The target is a protein serine/threonine phosphatase from Gammaproteobacteria, shown here as what may be one domain of it: MRYLSSGFTHRGGTRNHNEDAYLDVGDRGIWVVADGMGGYQAGDVASQLICDTVDSEIRKKDSGKFSVNDLESALLLSNQKIRDYGIRFLDDQTVGSTVVALMMQGRQFHLFWVGDSRCYLAREGRIRQLSKDHSQVAEMVEQGLLDEAEAESHPLSHVITRAVGVDDELRPDYLSGEVKEGDIFLICSDGISKEFNQEELNAFLSVGELEDAGRAIMHSALVKKSKDNITCILVKAELDCYAGFSGENGDDVTIPIYSR
The starting binder is a nanobody, numbered straight along the chain as shown: QVQLVESGGGLVQPGGSLRLSCAASGFTSGNYIMGWFRQDPGKEREFVAALDWRFGNTAYADSVKGRFTISRDNAKNTLYLQMNNPKPEDTAVYYCARLYYVSVDYPDDPDDYWGQGTQVTVSS

Here is the predicted structure of the unmutated complex.
């Protein structure tokens, strides 16, 4: 099994700054999206610290030696680094970020998340959300206080309940499962998920090449004048058992794309 | 790999000034913190000042606030420490560092990179 990926980020239609960050280390099967929050560009620092910490921890290990436990530890370390930064450089100002981290090991996916950035799986013409938002409206729906159909338009729809860098102890949620040929994973910040429902996202992912799908999502969000930063990574699973058509390294190589 | 070369140390009189330089090479992209630490023989290394290379935020030890200024030259990949109005207690070996982590309590991280140090001596 090999994985193709393409990552995209933009400040959005109305924002002057981009506080989102992403990491694409597809040659190691690891992808991260982080949506930063805080005043005075503190969100930029938080989201970038997550991506930089994960990247640094990956690079400390030889190829194939970075484990799922190492990924979790890197996220916990980023939590400490964000808190220490706030104390040292920002007069103890609270800063934070969401995270969604996807890792592949063979035919298994591993997903960690904190906050309301999301991971979707498109499989066999259907899309579903794998992550569960850490948001006030999601908690209200779970408690029966709000219908799921009303959650997106609710006045509190933007309020998250968990973030990296806010609490001393970070406990990311976790999910794992089997990867099948043709699976497409979409990991994104809420600037994507607030602009498009699942049917619209599924339609984008059903058309052609992975990069074209990502460009279409980004361009459509900009046409809608998205109010938030917009970031996504698309990851497609392919079998390599007939590598005679694709060559040994040409289709398996993912070019890393870092947010600036 | 990351290489850090300090210069500019020497003898200075109280109330004078001295500027330390740290030429850096071998950087990778991303967030990193550059800083100055100092150490007397037989004592633990002490934090002096730090600068977030990407975002420009700075931090200082209380003992040097208002007297020392950390700065950078992006074109030369060089970190500076301007030491104004030095005191005899500022006498130490000064080290340039690239820090991957900024713990308030414990700035030691095995992934930090250190220069070889430059001696600053403040007379009498």
């Amino acid at each position: 099994m090999r994985y193709l990926s393409s990552g995209f980020t933009h400040r959005g239609g109305t924002r002057n700054h981009n506080e989102d960050a992403y990491l694409d280390v597809g040659d190691r099967g690891i992808w991260v999206v982080a949506d930063g929050m805080g005043g005075y560009q503190a969100g930029d620092v938080a989201s970038q610290l997550i991506c930089d910490t994960v990247d640094s921890e990956i690079r400390k290990k030889d190829s194939g030696k970075f484990s799922v436990n190492d990924l979790e530890s890197a996220l916990l370390l980023s939590n400490q680094k964000i808190r220490d930064y706030g104390i040292r450089f920002l007069d103890d100002q609270t800063v934070g970020s969401t995270v969604v981290a996807l890792m592949m090991q063979g035919r298994q996916f591993h997903l960690f998340w904190v906050g309301d950035s999301r991971c979707y799986l498109a499989r066999e013409g259907r899309i579903r959300q794998l992550s569960k938002d850490h948001s006030q409206v999601a908690e209200m729906v779970e408690q029966g206080l709000l219908d799921e159909a009303e959650a997106e338009s609710h006045p509190l729809s933007h309020v998250i309940t968990r973030a990296v860098g806010v609490d001393d102890e970070l406990r990311p949620d976790y999910l794992s499962g089997e990867v099948k040929e043709g699976d497409i994973f979409l990991i994104c910040s809420d600037g994507i998920s607030k602009e498009f429902n699942q049917e619209e996202l599924n339609a984008f992912l059903s058309v052609g090449e992975l990069e074209d799908a990502g460009r279409a999502i980004m361009h459509s969000a900009l046409v809608k004048k998205s109010k938030d930063n917009i970031t996504c990574i698309l990851v497609k699973a392919e079998l390599d058992c007939y590598a005679g058509f694709s060559g040994e390294n040409g289709d398996d190589v993912t070019i890393p794309i870092y947010s600036r | 790999q990351v290489q850090l070369v300090e210069s500019g140390g020497g003898l200075v009189q109280p109330g004078g000034s001295l500027r330390l330089s740290c030429a850096a090479s071998g950087f990778t992209s991303g967030n990193y913190i550059m800083g100055w630490f100092r150490q007397d023989p037989g004592k633990e290394r002490e934090f002096v000042a730090a600068l977030d290379w990407r975002f420009g935020n700075t931090a200082y030890a209380d003992s040097v606030k208002g007297r020392f200024t950390i700065s950078r030259d992006n074109a030369k990949n060089t970190l500076y420490l301007q030491m104004n109005n030095p005191k005899p207690e500022d006498t130490a070996v000064y080290y340039c560092a690239r820090l991957y982590y900024v713990s308030v309590d414990y700035p030691d991280d095995p992934d930090d990179y250190w220069g070889q140090g430059t001696q600053v001596t403040v007379s009498s």
Whether each change helped or hurt binding was computed, as were the structures, and none of it has been tested by measurement.

The first design carried two mutations: leucine in place of Ala50, in the second binding loop, CDR2, and phenylalanine in place of Tyr101, in the third, CDR3. It scored level with the starting nanobody, which stayed the running best. Ala50 had rested on the target's Phe89, and leucine reached the target's Arg88 as well. At 101, both tyrosine and phenylalanine lay against the target's Lys81. Phenylalanine keeps the aromatic ring and loses only the hydroxyl, which may be why so little changed.

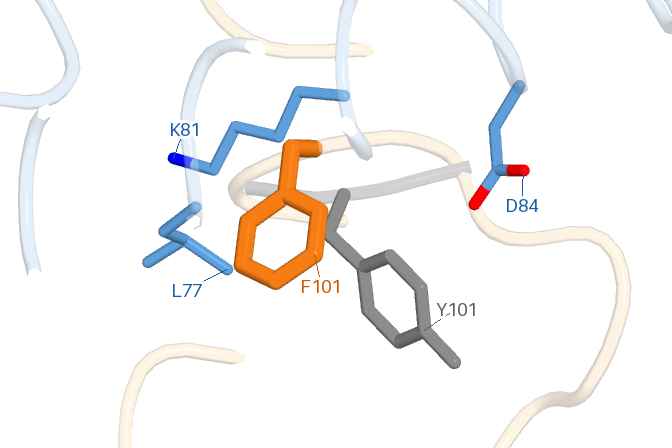
Phenylalanine (orange) in place of the binder's Tyr101 (gray), with the target's Leu77, Lys81 and Asp84 in blue. Dashes in these pictures mark polar contacts in a single prediction; the description keeps to bonds found in a majority of the models.

Next came a single mutation in CDR2, tyrosine in place of Thr58. The calculation neither favored nor disfavored it, so the running best was unchanged. Thr58 had only a marginal contact with the target's Phe89, and the much larger tyrosine did no better. Size alone seems to have bought nothing here, probably because the position sits at the edge of the contact.

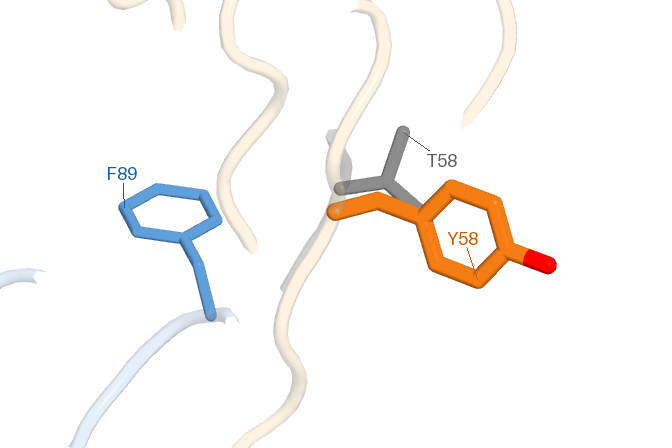
Tyrosine in place of the binder's Thr58, near the target's Phe89.

The next design paired two CDR3 mutations, asparagine in place of Val102 and tryptophan in place of Asp111. It scored far below the running best and was dropped. Before, Val102 had lain against the target's Phe89, and Asp111 had formed a salt bridge with the target's Lys60. Afterward the model could not place the binder with confidence, so there were no new contacts to read. Losing a greasy contact and a charge pair together could plausibly do this, but the pair could not say which loss mattered more.

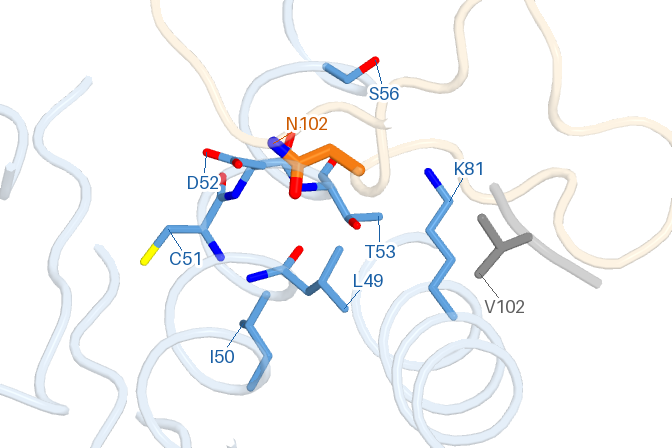
Asparagine in place of the binder's Val102, laid onto the earlier design's pose, with the target's Leu49, Ile50, Cys51, Asp52, Thr53, Ser56 and Lys81.

Then isoleucine took the place of Ser103, also in CDR3. This one came out even, and the running best stood. Ser103 had touched the target's Asp84, while isoleucine made no lasting contact, perhaps because a greasy side chain has little to offer an acid. Elsewhere, the binder's Arg54 picked up a salt bridge with the target's Asp52, Phe55 reached Gln48, and Tyr100 reached Lys60. Those gains may have offset the loss.

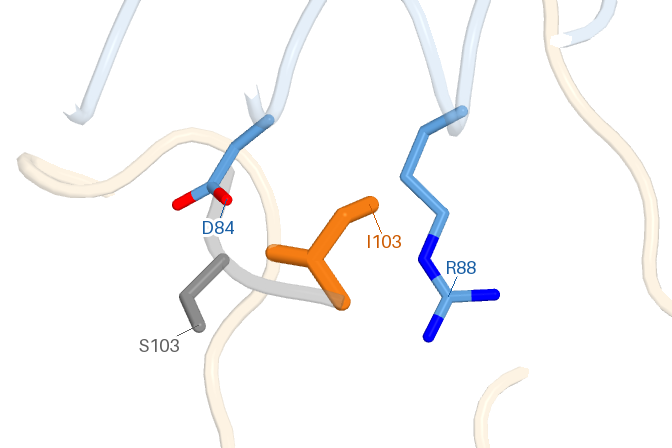
Isoleucine in place of the binder's Ser103, with the target's Asp84 and Arg88.

Two mutations followed together: threonine in place of Ile33, in the first loop, CDR1, and aspartate in place of Ala59, in CDR2. Again the score was level, and neither was carried forward. Ile33 had covered the target's Tyr85 and Phe89, and threonine kept only a faint touch on Phe89. Aspartate stayed against Phe89 and gained a salt bridge with the target's Arg88, as opposite charges would allow. A gain at one position may have paid for a loss at the other, though the two were never separated.

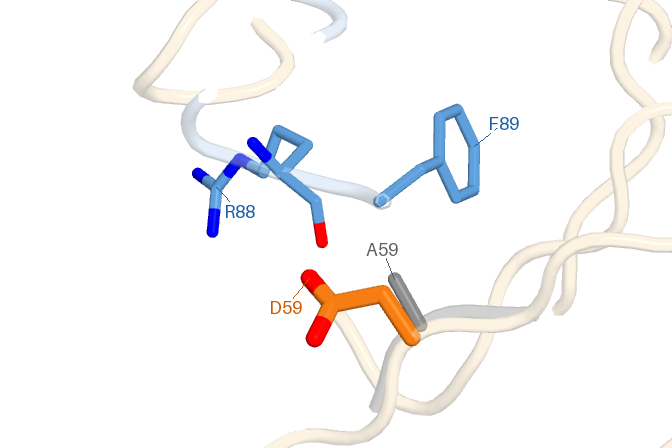
Aspartate in place of the binder's Ala59, with the target's Arg88 and Phe89.

The next design had tryptophan in place of Asp111 as its only mutation. It was disfavored by the calculation, and Asp111 stayed. The salt bridge between Asp111 and the target's Lys60 was gone, and the binder no longer settled into a trustworthy position. Tryptophan has no negative charge to offer a lysine, which is the likeliest reason. The drop was smaller than when asparagine at 102 came along too, which hints that asparagine added harm of its own.

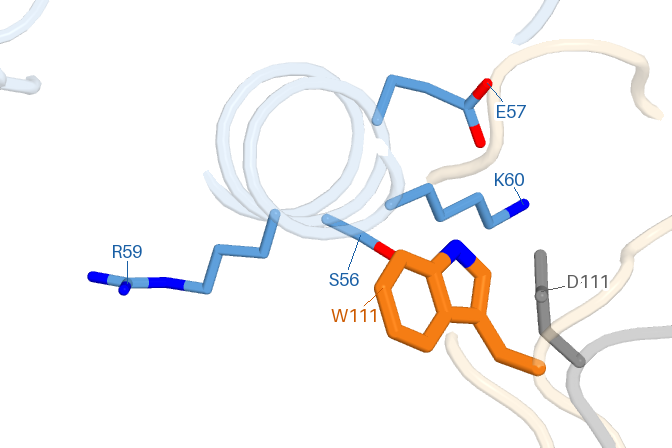
Tryptophan in place of the binder's Asp111, laid onto the earlier design's pose, with the target's Ser56, Glu57, Arg59 and Lys60.

In CDR2, leucine then replaced Phe55 while phenylalanine replaced Thr58. The pair scored far below the running best and went no further. Phe55 had been lying against the target's Asp44 and Val45, and Thr58 had grazed Phe89; with both changed, the predicted placement fell apart. An aromatic ring at 58 had been harmless as tyrosine, so suspicion falls on the loss of the ring at 55, but the pair does not prove it.

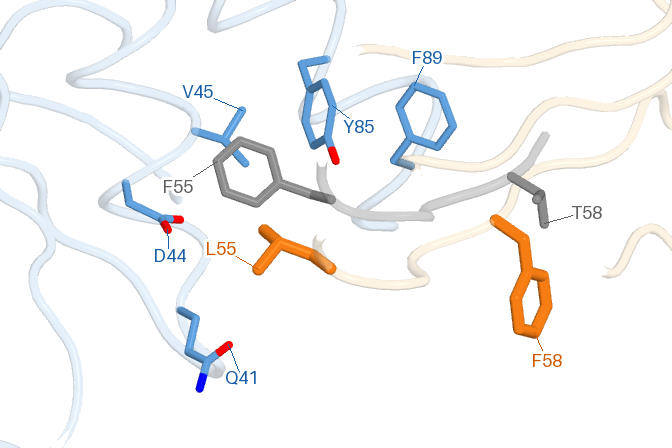
Leucine in place of the binder's Phe55 and phenylalanine in place of Thr58, with the target's Gln41, Asp44, Val45, Tyr85 and Phe89.

Back in CDR3, the next mutation was tryptophan in place of Tyr101. It was favored by the calculation and became the new running best, so every later design carried Trp101. Where tyrosine had met only the target's Lys81, tryptophan spread over Leu77, Gln80, Lys81 and Asp84 and formed a hydrogen bond with Asp84. Its larger aromatic surface, with a polar group attached, probably suited this mixed patch. Tyr100 next door also gained contact with Leu77.

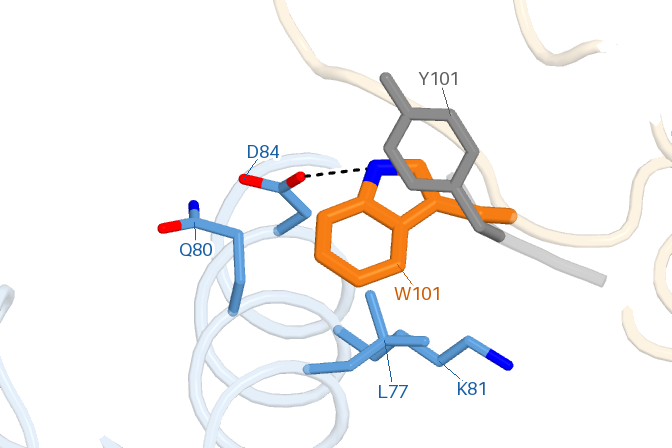
Tryptophan in place of the binder's Tyr101, with the target's Leu77, Gln80, Lys81 and Asp84.

On that background, arginine was put in place of Tyr100. The result scored below the running best, and Tyr100 was kept. The tyrosine had touched the target's Ser56, Lys60, Leu77 and Lys81 and hydrogen-bonded to Glu57. Arginine kept only a hydrogen bond to Ser56, and the contacts of Ser103 and Val104 with the target's Ile87 and Arg88 slipped away too. A flexible, charged chain seems a poor stand-in for a ring that had touched so much.

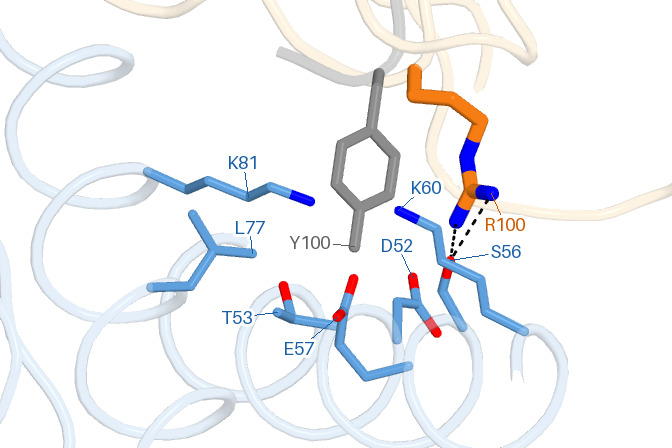
Arginine in place of the binder's Tyr100, with the target's Asp52, Thr53, Ser56, Glu57, Lys60, Leu77 and Lys81.

CDR2 came up again with threonine in place of Phe55 and valine in place of Asn57. The calculation strongly disfavored the pair, and neither stayed. Phe55 had covered the target's Asp44, Val45 and Gln48; Asn57 had hydrogen-bonded to Tyr85 and rested on Phe89. With both gone, no reliable placement was left. Threonine lacks the ring and valine cannot hydrogen-bond through its side chain, so either could be to blame.

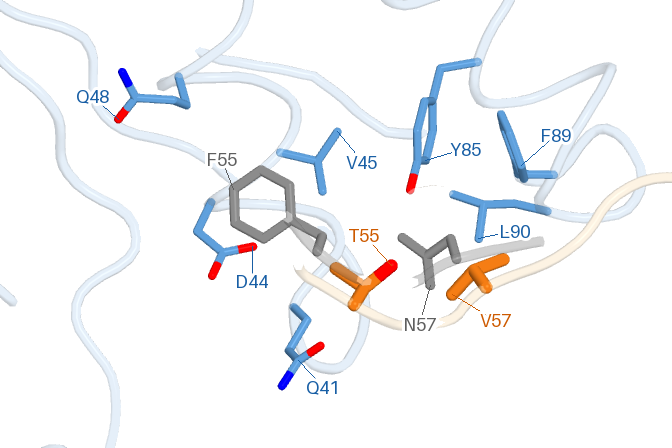
Threonine in place of the binder's Phe55 and valine in place of Asn57, with the target's Gln41, Asp44, Val45, Gln48, Tyr85, Phe89 and Leu90.

Position 100 was then tried with phenylalanine in place of Tyr100. This too scored below the running best. The ring remained, but its hydrogen bond to the target's Glu57 was lost, and only weak touches on Ser56, Lys60 and Lys81 survived. Since the mutation removes just the hydroxyl, that polar group was probably doing real work, and arginine had lost the same bond to Glu57.

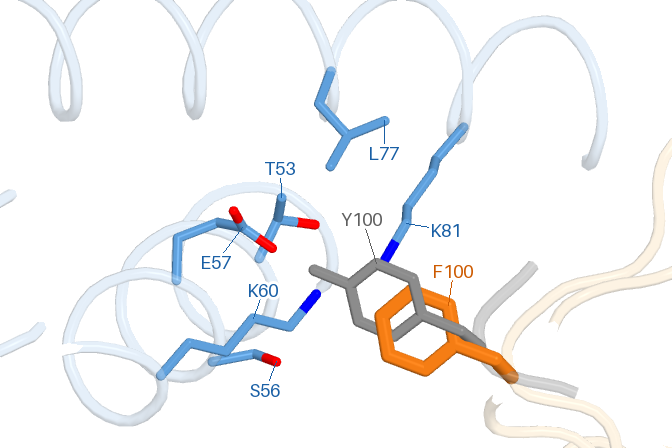
Phenylalanine in place of the binder's Tyr100, with the target's Thr53, Ser56, Glu57, Lys60, Leu77 and Lys81.

In CDR1, threonine went in place of Asn31. It scored level with the running best, which kept its asparagine. Asn31 had touched the target's Asp52; threonine held that contact, added hydrogen bonds to Asp52 and reached Leu49. Meanwhile Trp101 lost some of its contact with Asp84, which may have cancelled the gain.

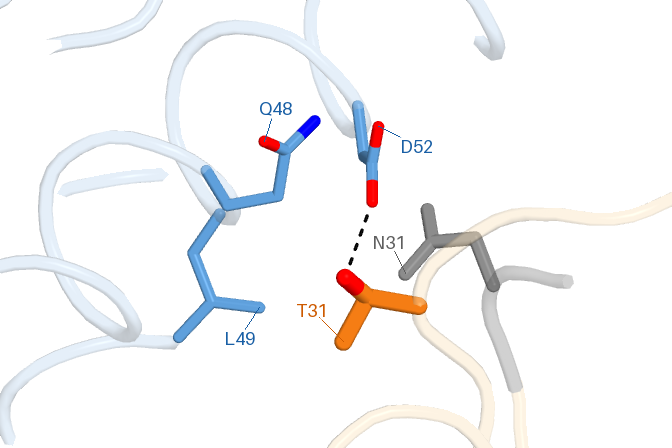
Threonine in place of the binder's Asn31, with the target's Gln48, Leu49 and Asp52.

Two more CDR3 mutations arrived together, tyrosine in place of Pro107 and asparagine in place of Asp109. The calculation favored the pair, and both were carried forward in a new running best. The contacts do not explain it: neither position held on to the target before or after. Nor can the benefit be divided between them.

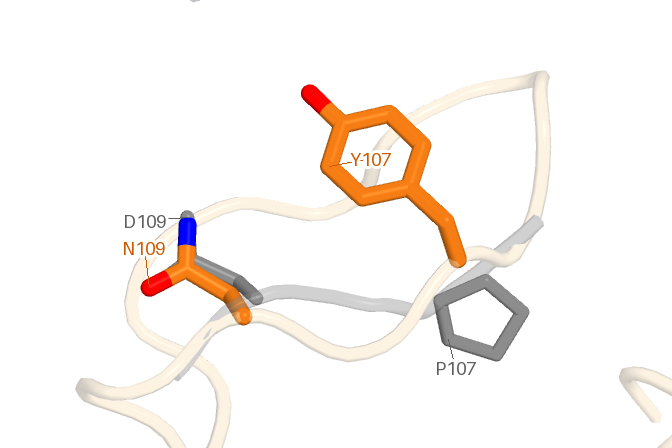
Tyrosine in place of the binder's Pro107 and asparagine in place of Asp109, with no target residue close enough to be drawn.

Next, glutamate stood in place of Trp101. It scored far below the running best, and tryptophan stayed. Glutamate did form a salt bridge with the target's Lys81, but the contacts with Leu77, Gln80 and Asp84 vanished, and Tyr100 lost its bond to Glu57. One charge pair apparently could not replace a broad aromatic surface, and a negative charge is a poor neighbor for Asp84.

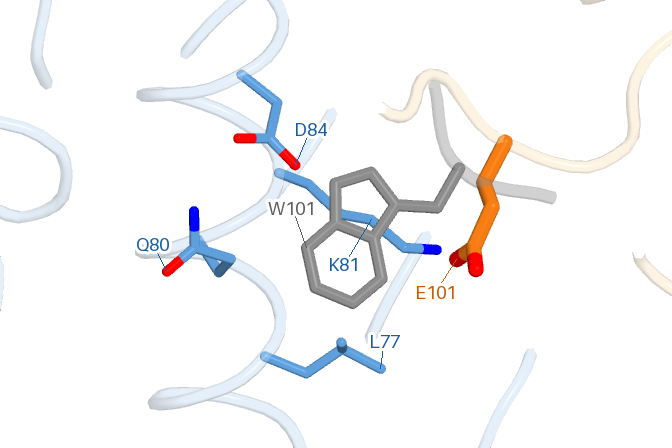
Glutamate in place of the binder's Trp101, with the target's Leu77, Gln80, Lys81 and Asp84.

A further design combined serine in place of Asn31 with tyrosine in place of Ser103. It was disfavored by the calculation, and both were dropped. Serine lost the touch on the target's Asp52, while residue 103 kept its backbone hydrogen bond to Arg88. Trp101 shifted onto Leu49 and Tyr85, and Tyr100 lost its contacts with Ser56 and Leu77. The bulkier tyrosine may have disturbed its neighbors, but the pair leaves that open.

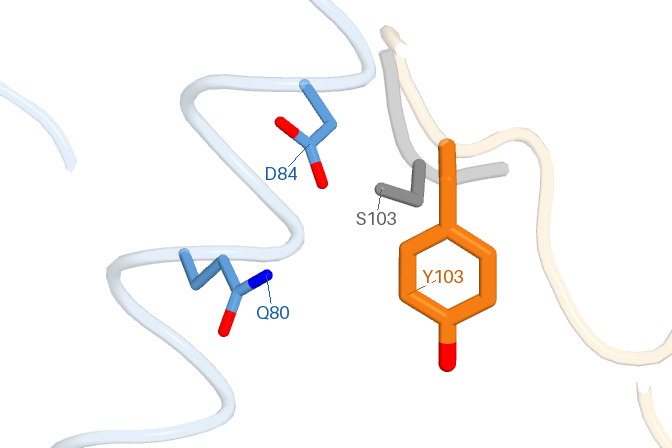
Tyrosine in place of the binder's Ser103, with the target's Gln80 and Asp84.

Then came leucine in place of Val102. It was favored by the calculation, scoring above the running best and replacing it. Both side chains rested on the target's Arg88 and Phe89, and a few contacts elsewhere were actually lost. The listed contacts therefore do not account for the gain; leucine's slightly larger greasy surface against Phe89 is a reasonable guess.

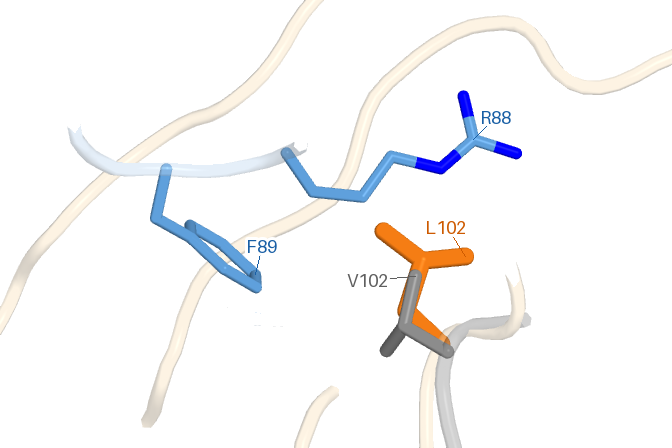
Leucine in place of the binder's Val102, with the target's Arg88 and Phe89.

That design was the overall best, and it was predicted to bind far better than the starting nanobody. It carried tryptophan in place of Tyr101, leucine in place of Val102, tyrosine in place of Pro107 and asparagine in place of Asp109: QVQLVESGGGLVQPGGSLRLSCAASGFTSGNYIMGWFRQDPGKEREFVAALDWRFGNTAYADSVKGRFTISRDNAKNTLYLQMNNPKPEDTAVYYCARLYWLSVDYYDNPDDYWGQGTQVTVSS

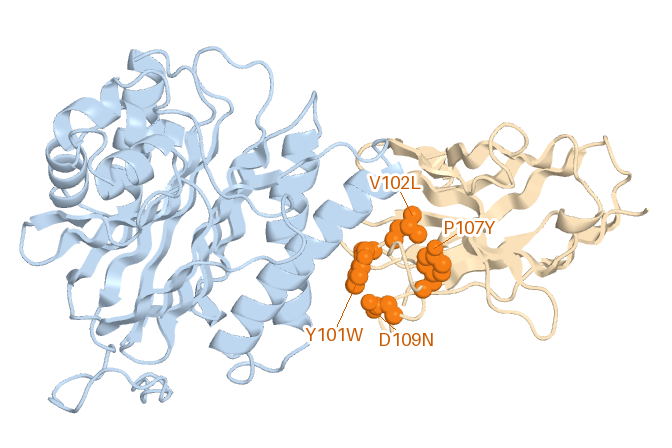
The whole final complex, with the target in pale blue, the binder in pale orange and the side chains that differ from the start as orange spheres.

So what did this target want, as far as the predictions go? Mostly, they favored a CDR3 that laid aromatic and greasy side chains across the target's helices while keeping a few polar contacts. Position 101 favored a large aromatic, with tryptophan above tyrosine, and glutamate was to be avoided. Position 100 favored tyrosine, ring and hydroxyl together, beside Glu57. Position 102 favored a greasy side chain against Phe89, leucine over valine; asparagine looked poor, though it was only tried alongside another harmful mutation. Position 111 favored aspartate, facing Lys60, over tryptophan.

In CDR2, the predictions favored leaving Phe55 and Asn57 alone, the one against Asp44 and Val45, the other bonded to Tyr85. Both designs that changed Phe55 collapsed, but each carried a second mutation, so that advice is cautious. Position 58 offered little to gain, and threonine at 31 or isoleucine at 103 changed nothing overall. The helpful pair at 107 and 109 is worth keeping together, since its benefit remains unexplained.